# Reading a Binding Site on FliS, One Swap at a Time

Our target is the flagellar secretion chaperone FliS from Myxococcota, and our binder is a 64-residue minibinder. What makes one version of it better than another?

Target, FliS: MTSPLISVTAAASKYRGVQLQTSSPAQLVVMLYDGILRFVTEAHAAIETDDRARMGDRVGRALAIVDELTATLDPKYAPELAENMTALYGFCKRRLYEANLHRDPQALADVKTAIVPLRDAFASISGK
Binder, starting design: SEEELFRRFKAALEELLKHPGDRGDPKFRKAYDELKEIVKEVISEKYKPPEDTSPWRKMVANIA

Here is the predicted structure of the unmutated complex.
């Protein structure tokens, strides 16, 4: 009397919600970086399909994540870390603006270049 | 030392940014590996997450 297809779909939905609520701060950062990478990839695809509205939307979503990560740095606690991360996030924001303005896929590639090593470092710390 | 770690961090970041997007370049790969290892060391010692991570959780939920 079980409906495996319905149960699998509901379980996948609930698993995602439960995983988010139990994720450590480092795991959340990895997920945020993965979001940046996904939106940048989608923005690049939108350039290739000449969909400027979609490209701008995806760039805006990536920018929002970068802004949040920048805002949560604590310069009083770790000033040198905050300074260095702010500079890297600033570079990412500048390239995202350039990508939106000029439809430049290299600017999107630059964001991925800067984010991937950060993502991999946090994943390593979080046990991923 | 902590000063040496951050000096290396800045150097690796600057080197990586000289070669943005050229993942096949050996100089890029070397800078990437150095930056990754420095970040791992720095965040293991110095990273402090925000007191309230609810905004992060909401943001992640909207990525999907």
């Amino acid at each position: 009397m079980t409906s495996p297809l319905i149960s699998v779909t509901a379980a996948a939905s609930k698993y995602r919600g439960v995983q988010l609520q139990t994720s450590s701060p480092a795991q959340l950062v990895v997920m945020l970086y993965d979001g940046i990478l996904r939106f940048v990839t989608e923005a690049h695809a939108a350039i290739e399909t000449d969909d400027r509205a979609r490209m701008g939307d995806r760039v805006g979503r990536a920018l929002a994540i970068v802004d949040e990560l920048t805002a949560t740095l604590d310069p009083k606690y770790a000033p040198e870390l905050a300074e260095n991360m702010t500079a890297l996030y600033g570079f990412c924001k500048r390239r995202l603006y350039e990508a939106n303005l000029h439809r430049d896929p290299q600017a999107l590639a630059d964001v991925k270049t800067a984010i991937v090593p950060l993502r991999d470092a946090f994943a390593s710390i979080s046990g991923k | 030392s902590e000063e040496e770690l951050f000096r290396r961090f800045k150097a690796a970041l600057e080197e990586l940014l000289k070669h943005p997007g050229d993942r096949g370049d050996p100089k890029f790969r070397k800078a990437y590996d150095e930056l990754k290892e420095i970040v791992k060391e720095v965040i293991s010692e110095k990273y402090k997450p925000p007191e309230d991570t609810s905004p992060w959780r909401k943001m992640v939920a909207n990525i999907a």

FliS is known for holding flagellin subunits until they are exported. Everything said below about shapes and outcomes is a model's prediction; none of it has been measured at the bench.

## The site and the three helices

What does the target offer? Mostly greasy surface carried on helices, in three stretches. One runs from L20 through P25, L28 and L32 to F39, with I65 and L69 beside it. Another holds L81, N84, L88 and F91. The last runs from T113 through P117 and L118 to A121, F122 and I125. Acidic residues sit around these: E68, D74, E80, E83 and D110.

The binder answers with three helices. Helix 1 lies along L81 to F91 and reaches T113, helix 2 follows P117 to I125, and helix 3 sits over L20 to L32 and E68. A loop containing P49 and P50 joins the last two.

## Around L81 and E80

**Problem.** V42, on helix 2 of the binder, rests against the target's L81. The first mutant carries V42→L. Does a slightly longer greasy side chain help here?

**Solution.** The swap is predicted to be harmless, with no real change, and V42 stays in the current lead. L42 touches L81 just as V42 did. One greasy side chain replaces another, which probably explains why so little changes.

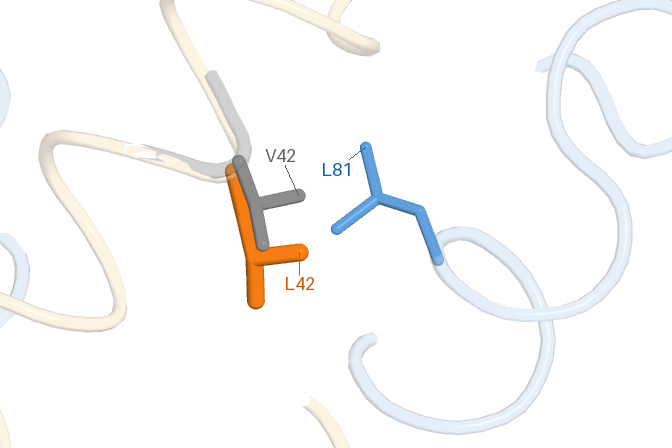
V42→L beside the target's L81, with the old side chain in gray, the new one in orange and the target in blue. Throughout, dashed lines are the polar contacts of just the one model drawn; only those that persist from model to model count as bonds in the text.

**Problem.** F6, near the start of helix 1, lies on the target's E80 and L81, while L17, further along, lies on F91. The next mutant combines F6→R with L17→V. Can a positive charge near E80 stand in for an aromatic ring?

**Solution.** This mutant is expected to be a weaker binder, so neither swap is kept. R6 still meets E80 but loses L81, and V17 keeps its contact with F91. Arginine's charge suits E80, yet it probably cannot replace the ring's greasy surface on L81. With two swaps made together, the blame cannot be assigned to either.

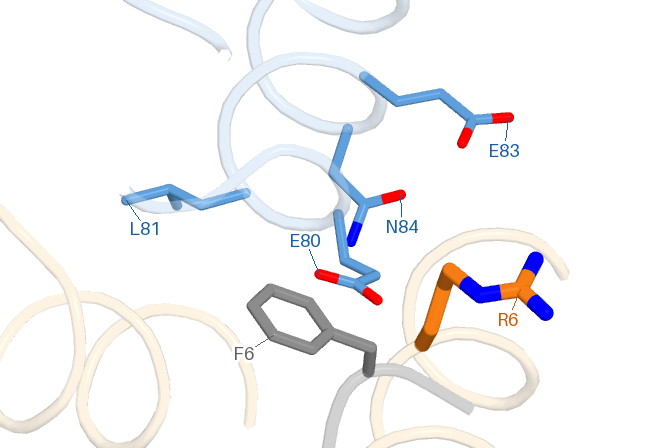
F6→R near the target's E80, L81, E83 and N84.

**Problem.** E2, at the tip of helix 1, comes only loosely near the target's E80. The mutant is E2→D. Does shortening an acid matter when its neighbor is also an acid?

**Solution.** Predicted affinity holds steady, and E2 remains. D2 still places a negative charge close to E80. The swap keeps the same unhelpful pairing of like charges, so it likely has little to offer.

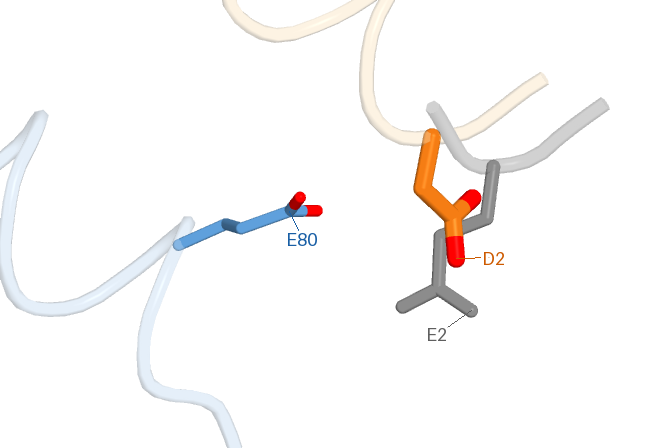
E2→D near the target's E80.

## The third helix and the far end of the first

**Problem.** I63, at the end of helix 3, fits among the target's L32, G35, F39 and I65, and its backbone hydrogen-bonds to R38. T53, in the loop before that helix, makes slight contact with P25 and L28. The mutant carries T53→S and I63→L. Is leucine as good as isoleucine in this spot?

**Solution.** The mutant underperforms the current lead in silico, and both original residues stay. L63 keeps the backbone bond to R38 and its touch on F39, but loses L32, G35 and I65. S53 keeps only a faint contact with L28. The likely reason is lost greasy contact around position 63, though the paired swap at 53 leaves that unproven.

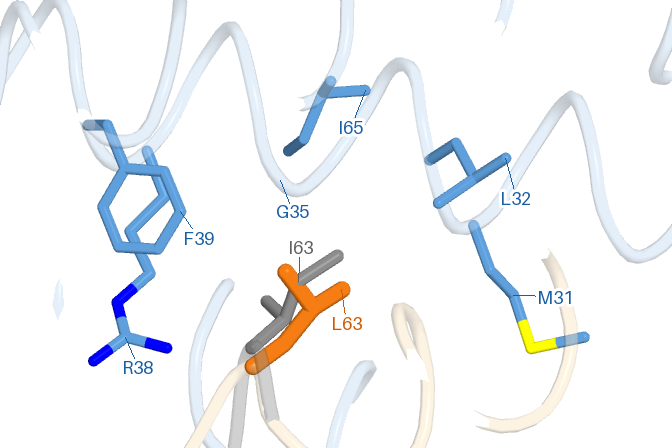
I63→L among the target's M31, L32, G35, R38, F39 and I65.

**Problem.** P20 closes helix 1 and only grazes the target's F91, Q106, D110 and T113. The mutant is P20→I. Is there room for a larger greasy side chain?

**Solution.** Predicted affinity rises, and P20→I is carried forward into a new current lead. I20 now sits firmly against F91, D110 and T113. The extra greasy surface against F91 is the probable source of the gain.

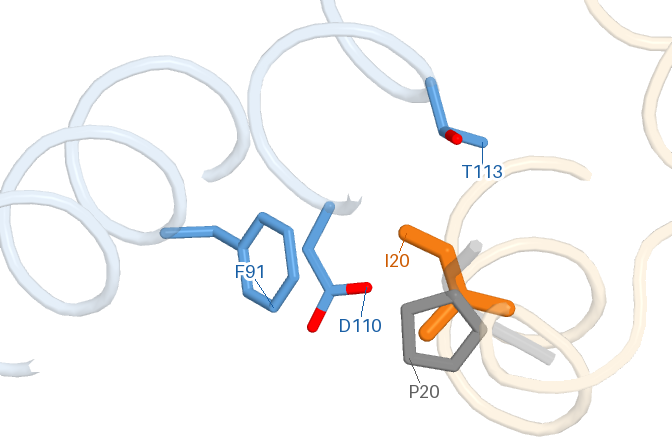
P20→I against the target's F91, D110 and T113.

## The E80 patch and the proline loop

**Problem.** Return to F6, which in the current lead covers the target's E80 and L81 while its backbone hydrogen-bonds to N84. This mutant has F6→R alone. What happens without a second swap to confuse matters?

**Solution.** The swap is predicted to be severely harmful, and F6 stays. The model can no longer place R6 on the target with confidence, so there are no new contacts to read. The loss fits the idea that L81 needs a greasy partner, whatever the charge on E80 might offer.

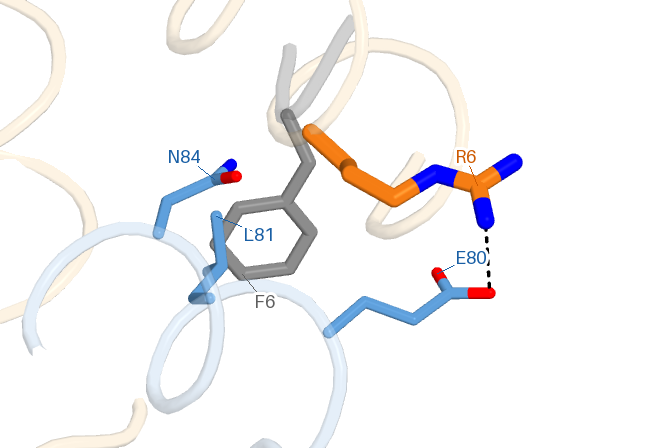
F6→R near the target's E80, L81 and N84.

**Problem.** In the loop after helix 2, P49 sits on the target's P25 and P50 lightly touches T72. The mutant carries P49→D and P50→S. Can this loop tolerate polar residues?

**Solution.** Predicted affinity falls steeply, and both prolines are retained. Neither D49 nor S50 has a reliable position on the target. Swapping two rigid rings for flexible polar side chains may cost the loop its shape, but the pair does not show which proline matters more.

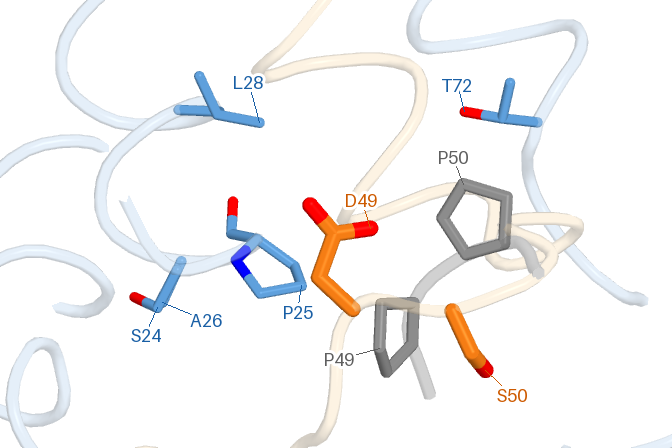
P49→D and P50→S laid onto the earlier design's pose, near the target's S24, P25, A26, L28 and T72.

## The second helix and the D74 corner

**Problem.** I43, on helix 2, lies against the target's F122 and I125. The mutant is I43→L. Does the branching of the side chain matter here?

**Solution.** It seems not to: the mutant is level with the current lead, which keeps I43. L43 holds F122 and I125 and also touches A121. The two side chains are alike in size and greasiness, a plausible reason for the tie.

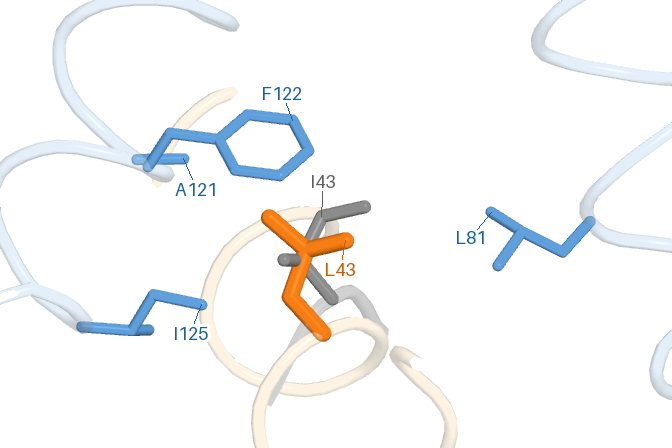
I43→L near the target's L81, A121, F122 and I125.

**Problem.** F28, on helix 2, touches the target's T113. K48, in the loop, forms a salt bridge with D74 and lies on Y77. The mutant joins F28→L to K48→R. Do we lose at one end, gain at the other, or neither?

**Solution.** Predicted affinity barely moves, and neither swap is adopted. L28 has no lasting contact with the target, while R48 keeps both the salt bridge to D74 and the contact with Y77. Arginine and lysine carry the same charge, so the corner probably reads them alike. A small loss and a small gain could still be cancelling out.

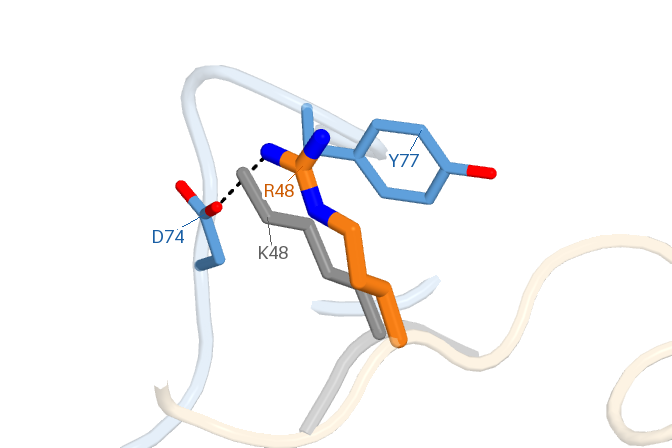
K48→R near the target's D74 and Y77.

**Problem.** P55, at the start of helix 3, just brushes the target's E68. The mutant is P55→L. Is more contact always better contact?

**Solution.** Not by this prediction, which finds the swap neutral, and P55 stays. L55 settles on E68, but elsewhere L35 lets go of P117 and M59 lets go of L32. A greasy side chain gains little from a charged neighbor, which may be why the added contact earns nothing.

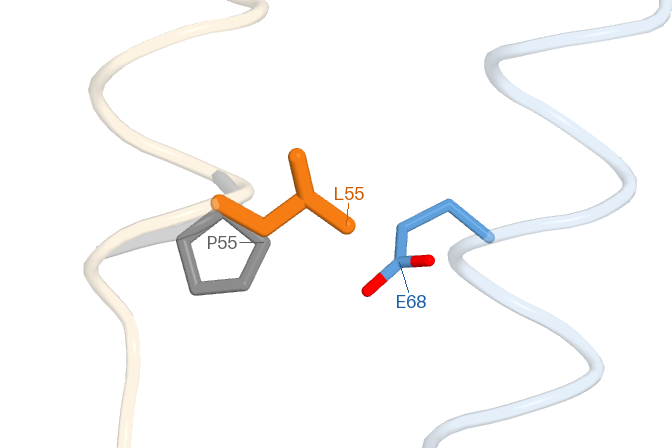
P55→L near the target's E68.

## The first helix, face by face

**Problem.** I20, now part of the current lead, rests on the target's F91, D110 and T113. The mutant is I20→A. How much of the side chain is doing the work?

**Solution.** This mutant is expected to be a weaker binder, so I20 remains. A20 retains only a faint touch on T113. Alanine is probably too small to cover F91, which agrees with the gain seen when isoleucine arrived.

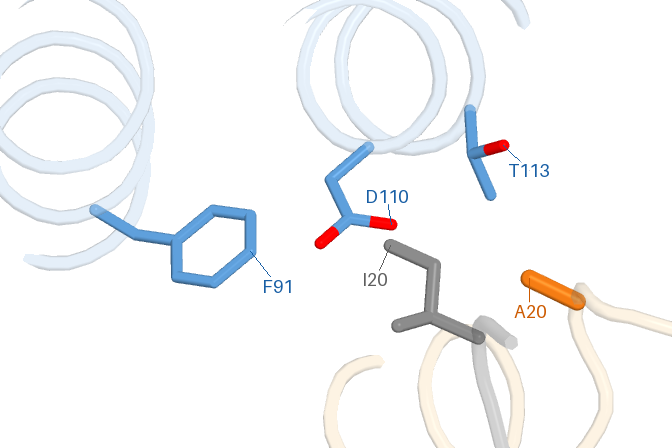
I20→A near the target's F91, D110 and T113.

**Problem.** F6 again covers the target's E80 and L81, with its backbone bonded to N84. This mutant is F6→V, which is greasy but much smaller. Is greasiness enough?

**Solution.** The swap is predicted to be strongly harmful, and F6 is kept. V6 still meets E80, but its contact with L81 and the backbone bond to N84 are gone, even though Y47 now reaches L81. Valine is likely too short to do the ring's job.

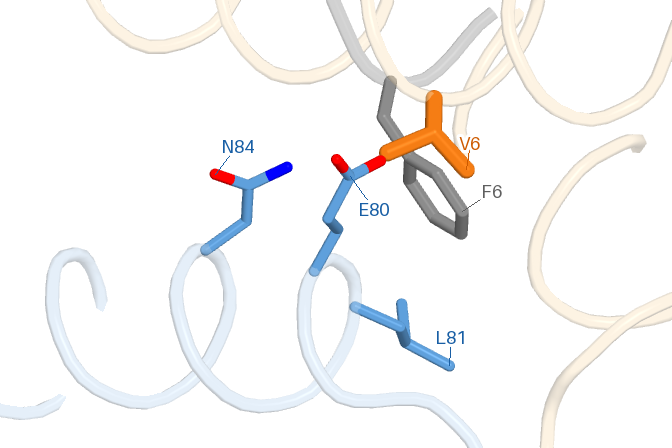
F6→V near the target's E80, L81 and N84.

**Problem.** One turn along, F9 packs among the target's L81, N84 and M85. The mutant is F9→Y, which keeps the ring and adds a single hydroxyl. Can so small a change matter?

**Solution.** It can: predicted affinity decreases by a wide margin, and F9 stays. Y9 holds on to N84 but loses L81 and M85. A polar hydroxyl probably sits poorly beside those greasy side chains.

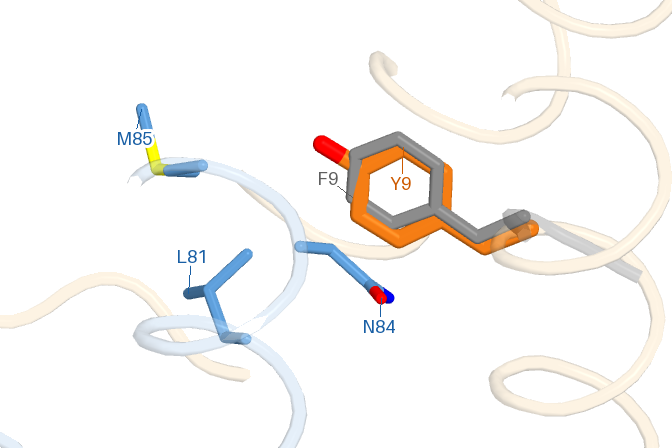
F9→Y near the target's L81, N84 and M85.

## The loop again, and the T113 end

**Problem.** P49 still sits on the target's P25. This mutant is P49→L, greasy where the earlier aspartate was charged. Will greasiness rescue the position?

**Solution.** It does not; the mutant falls far behind the current lead in silico, and P49 stays. L49 has no dependable position, so the contacts cannot explain the loss. Proline's rigidity is a reasonable suspect, since neither a polar nor a greasy replacement has worked.

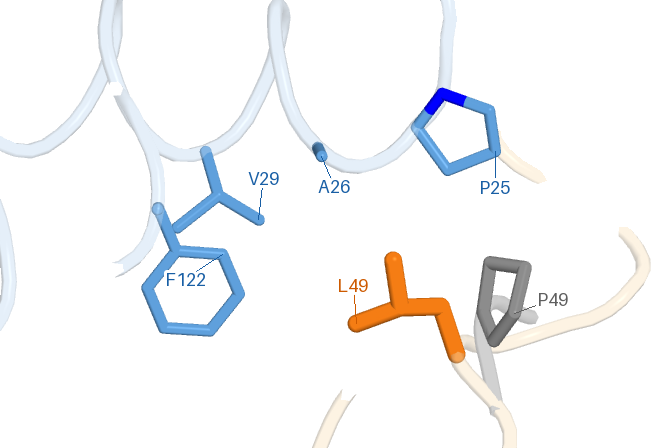
P49→L near the target's P25, A26, V29 and F122.

**Problem.** K40, on helix 2, touches the target's S124, while K48 bridges to D74 and lies on Y77. The mutant carries K40→R and K48→R. Can swapping like charge for like charge change anything?

**Solution.** The mutant is expected to be a stronger binder, and both swaps join the current lead. R40 only skims A121 and S124, and R48 repeats the contacts of K48. The clearest new contacts lie elsewhere: the binder's R23 forms a salt bridge with D110 and a hydrogen bond to the backbone of A109. Why they appear is not evident from the swapped positions, and neither swap can claim the gain alone.

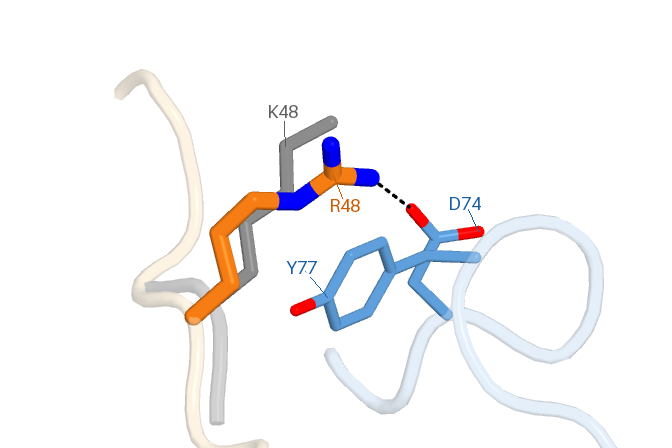
K48→R near the target's D74 and Y77.

**Problem.** L16, on helix 1, rests on the target's T113. The mutant is L16→F. Would an aromatic ring fill this place better?

**Solution.** Predicted affinity increases, and L16→F is carried forward. F16 covers T113 and adds A114, while Y32 gains a hydrogen bond to the backbone of T113. F28 gives up its own contact with T113. The larger greasy surface of phenylalanine is the likely benefit.

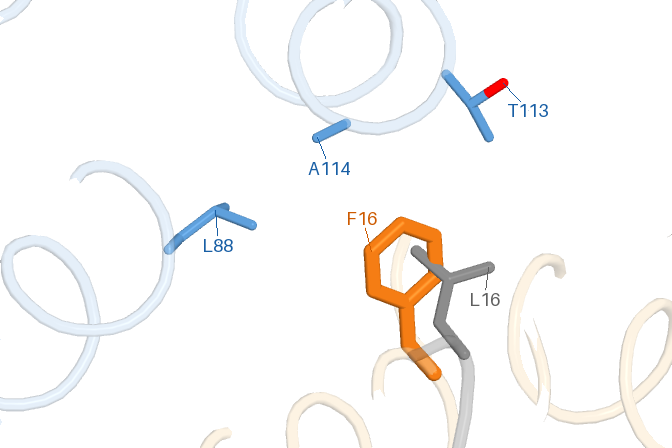
L16→F near the target's L88, T113 and A114.

## The finished interface

The last lead is the overall best, and it is predicted to bind far more strongly than the starting design. It differs by four swaps: L16→F, P20→I, K40→R and K48→R.

Binder, final design: SEEELFRRFKAALEEFLKHIGDRGDPKFRKAYDELKEIVREVISEKYRPPEDTSPWRKMVANIA

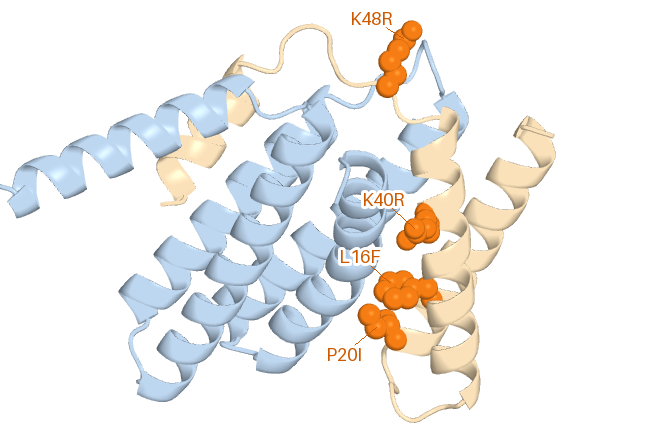
The whole final complex, with the target in pale blue, the binder in pale orange and the side chains that differ from the start as orange spheres.

## What this target wants from a binder

Where should a designer spend effort? The predictions favor large, purely greasy side chains along helix 1. Position 6 calls for phenylalanine over L81, since both arginine and valine fail there. Position 9 also favors phenylalanine, and even tyrosine's hydroxyl is costly. Position 16 gains from a ring at T113 and A114, and position 20 prefers isoleucine against F91 to either proline or alanine.

In the loop, the predictions favor proline at 49, where both aspartate and leucine do badly; position 50 was changed only alongside it, so its role is open. At 48, a positive charge facing D74 looks right, but whether arginine truly beats lysine is unsettled, as is the value of arginine at 40. Isoleucine at 63 looks worth keeping, with the doubt that its swap came paired with another.

Some places are forgiving. Positions 42 and 43 accept either of two similar greasy side chains, and positions 2 and 55, both beside acids, show no benefit from the swaps tried. W56, R57, M59 and V60 make broad contacts across L20 to L32 and E68, but no mutant tests them, so their importance is inferred from contact alone.

What should be avoided? Trading greasy surface over L81 for charge, shrinking side chains that cover F91, and replacing P49.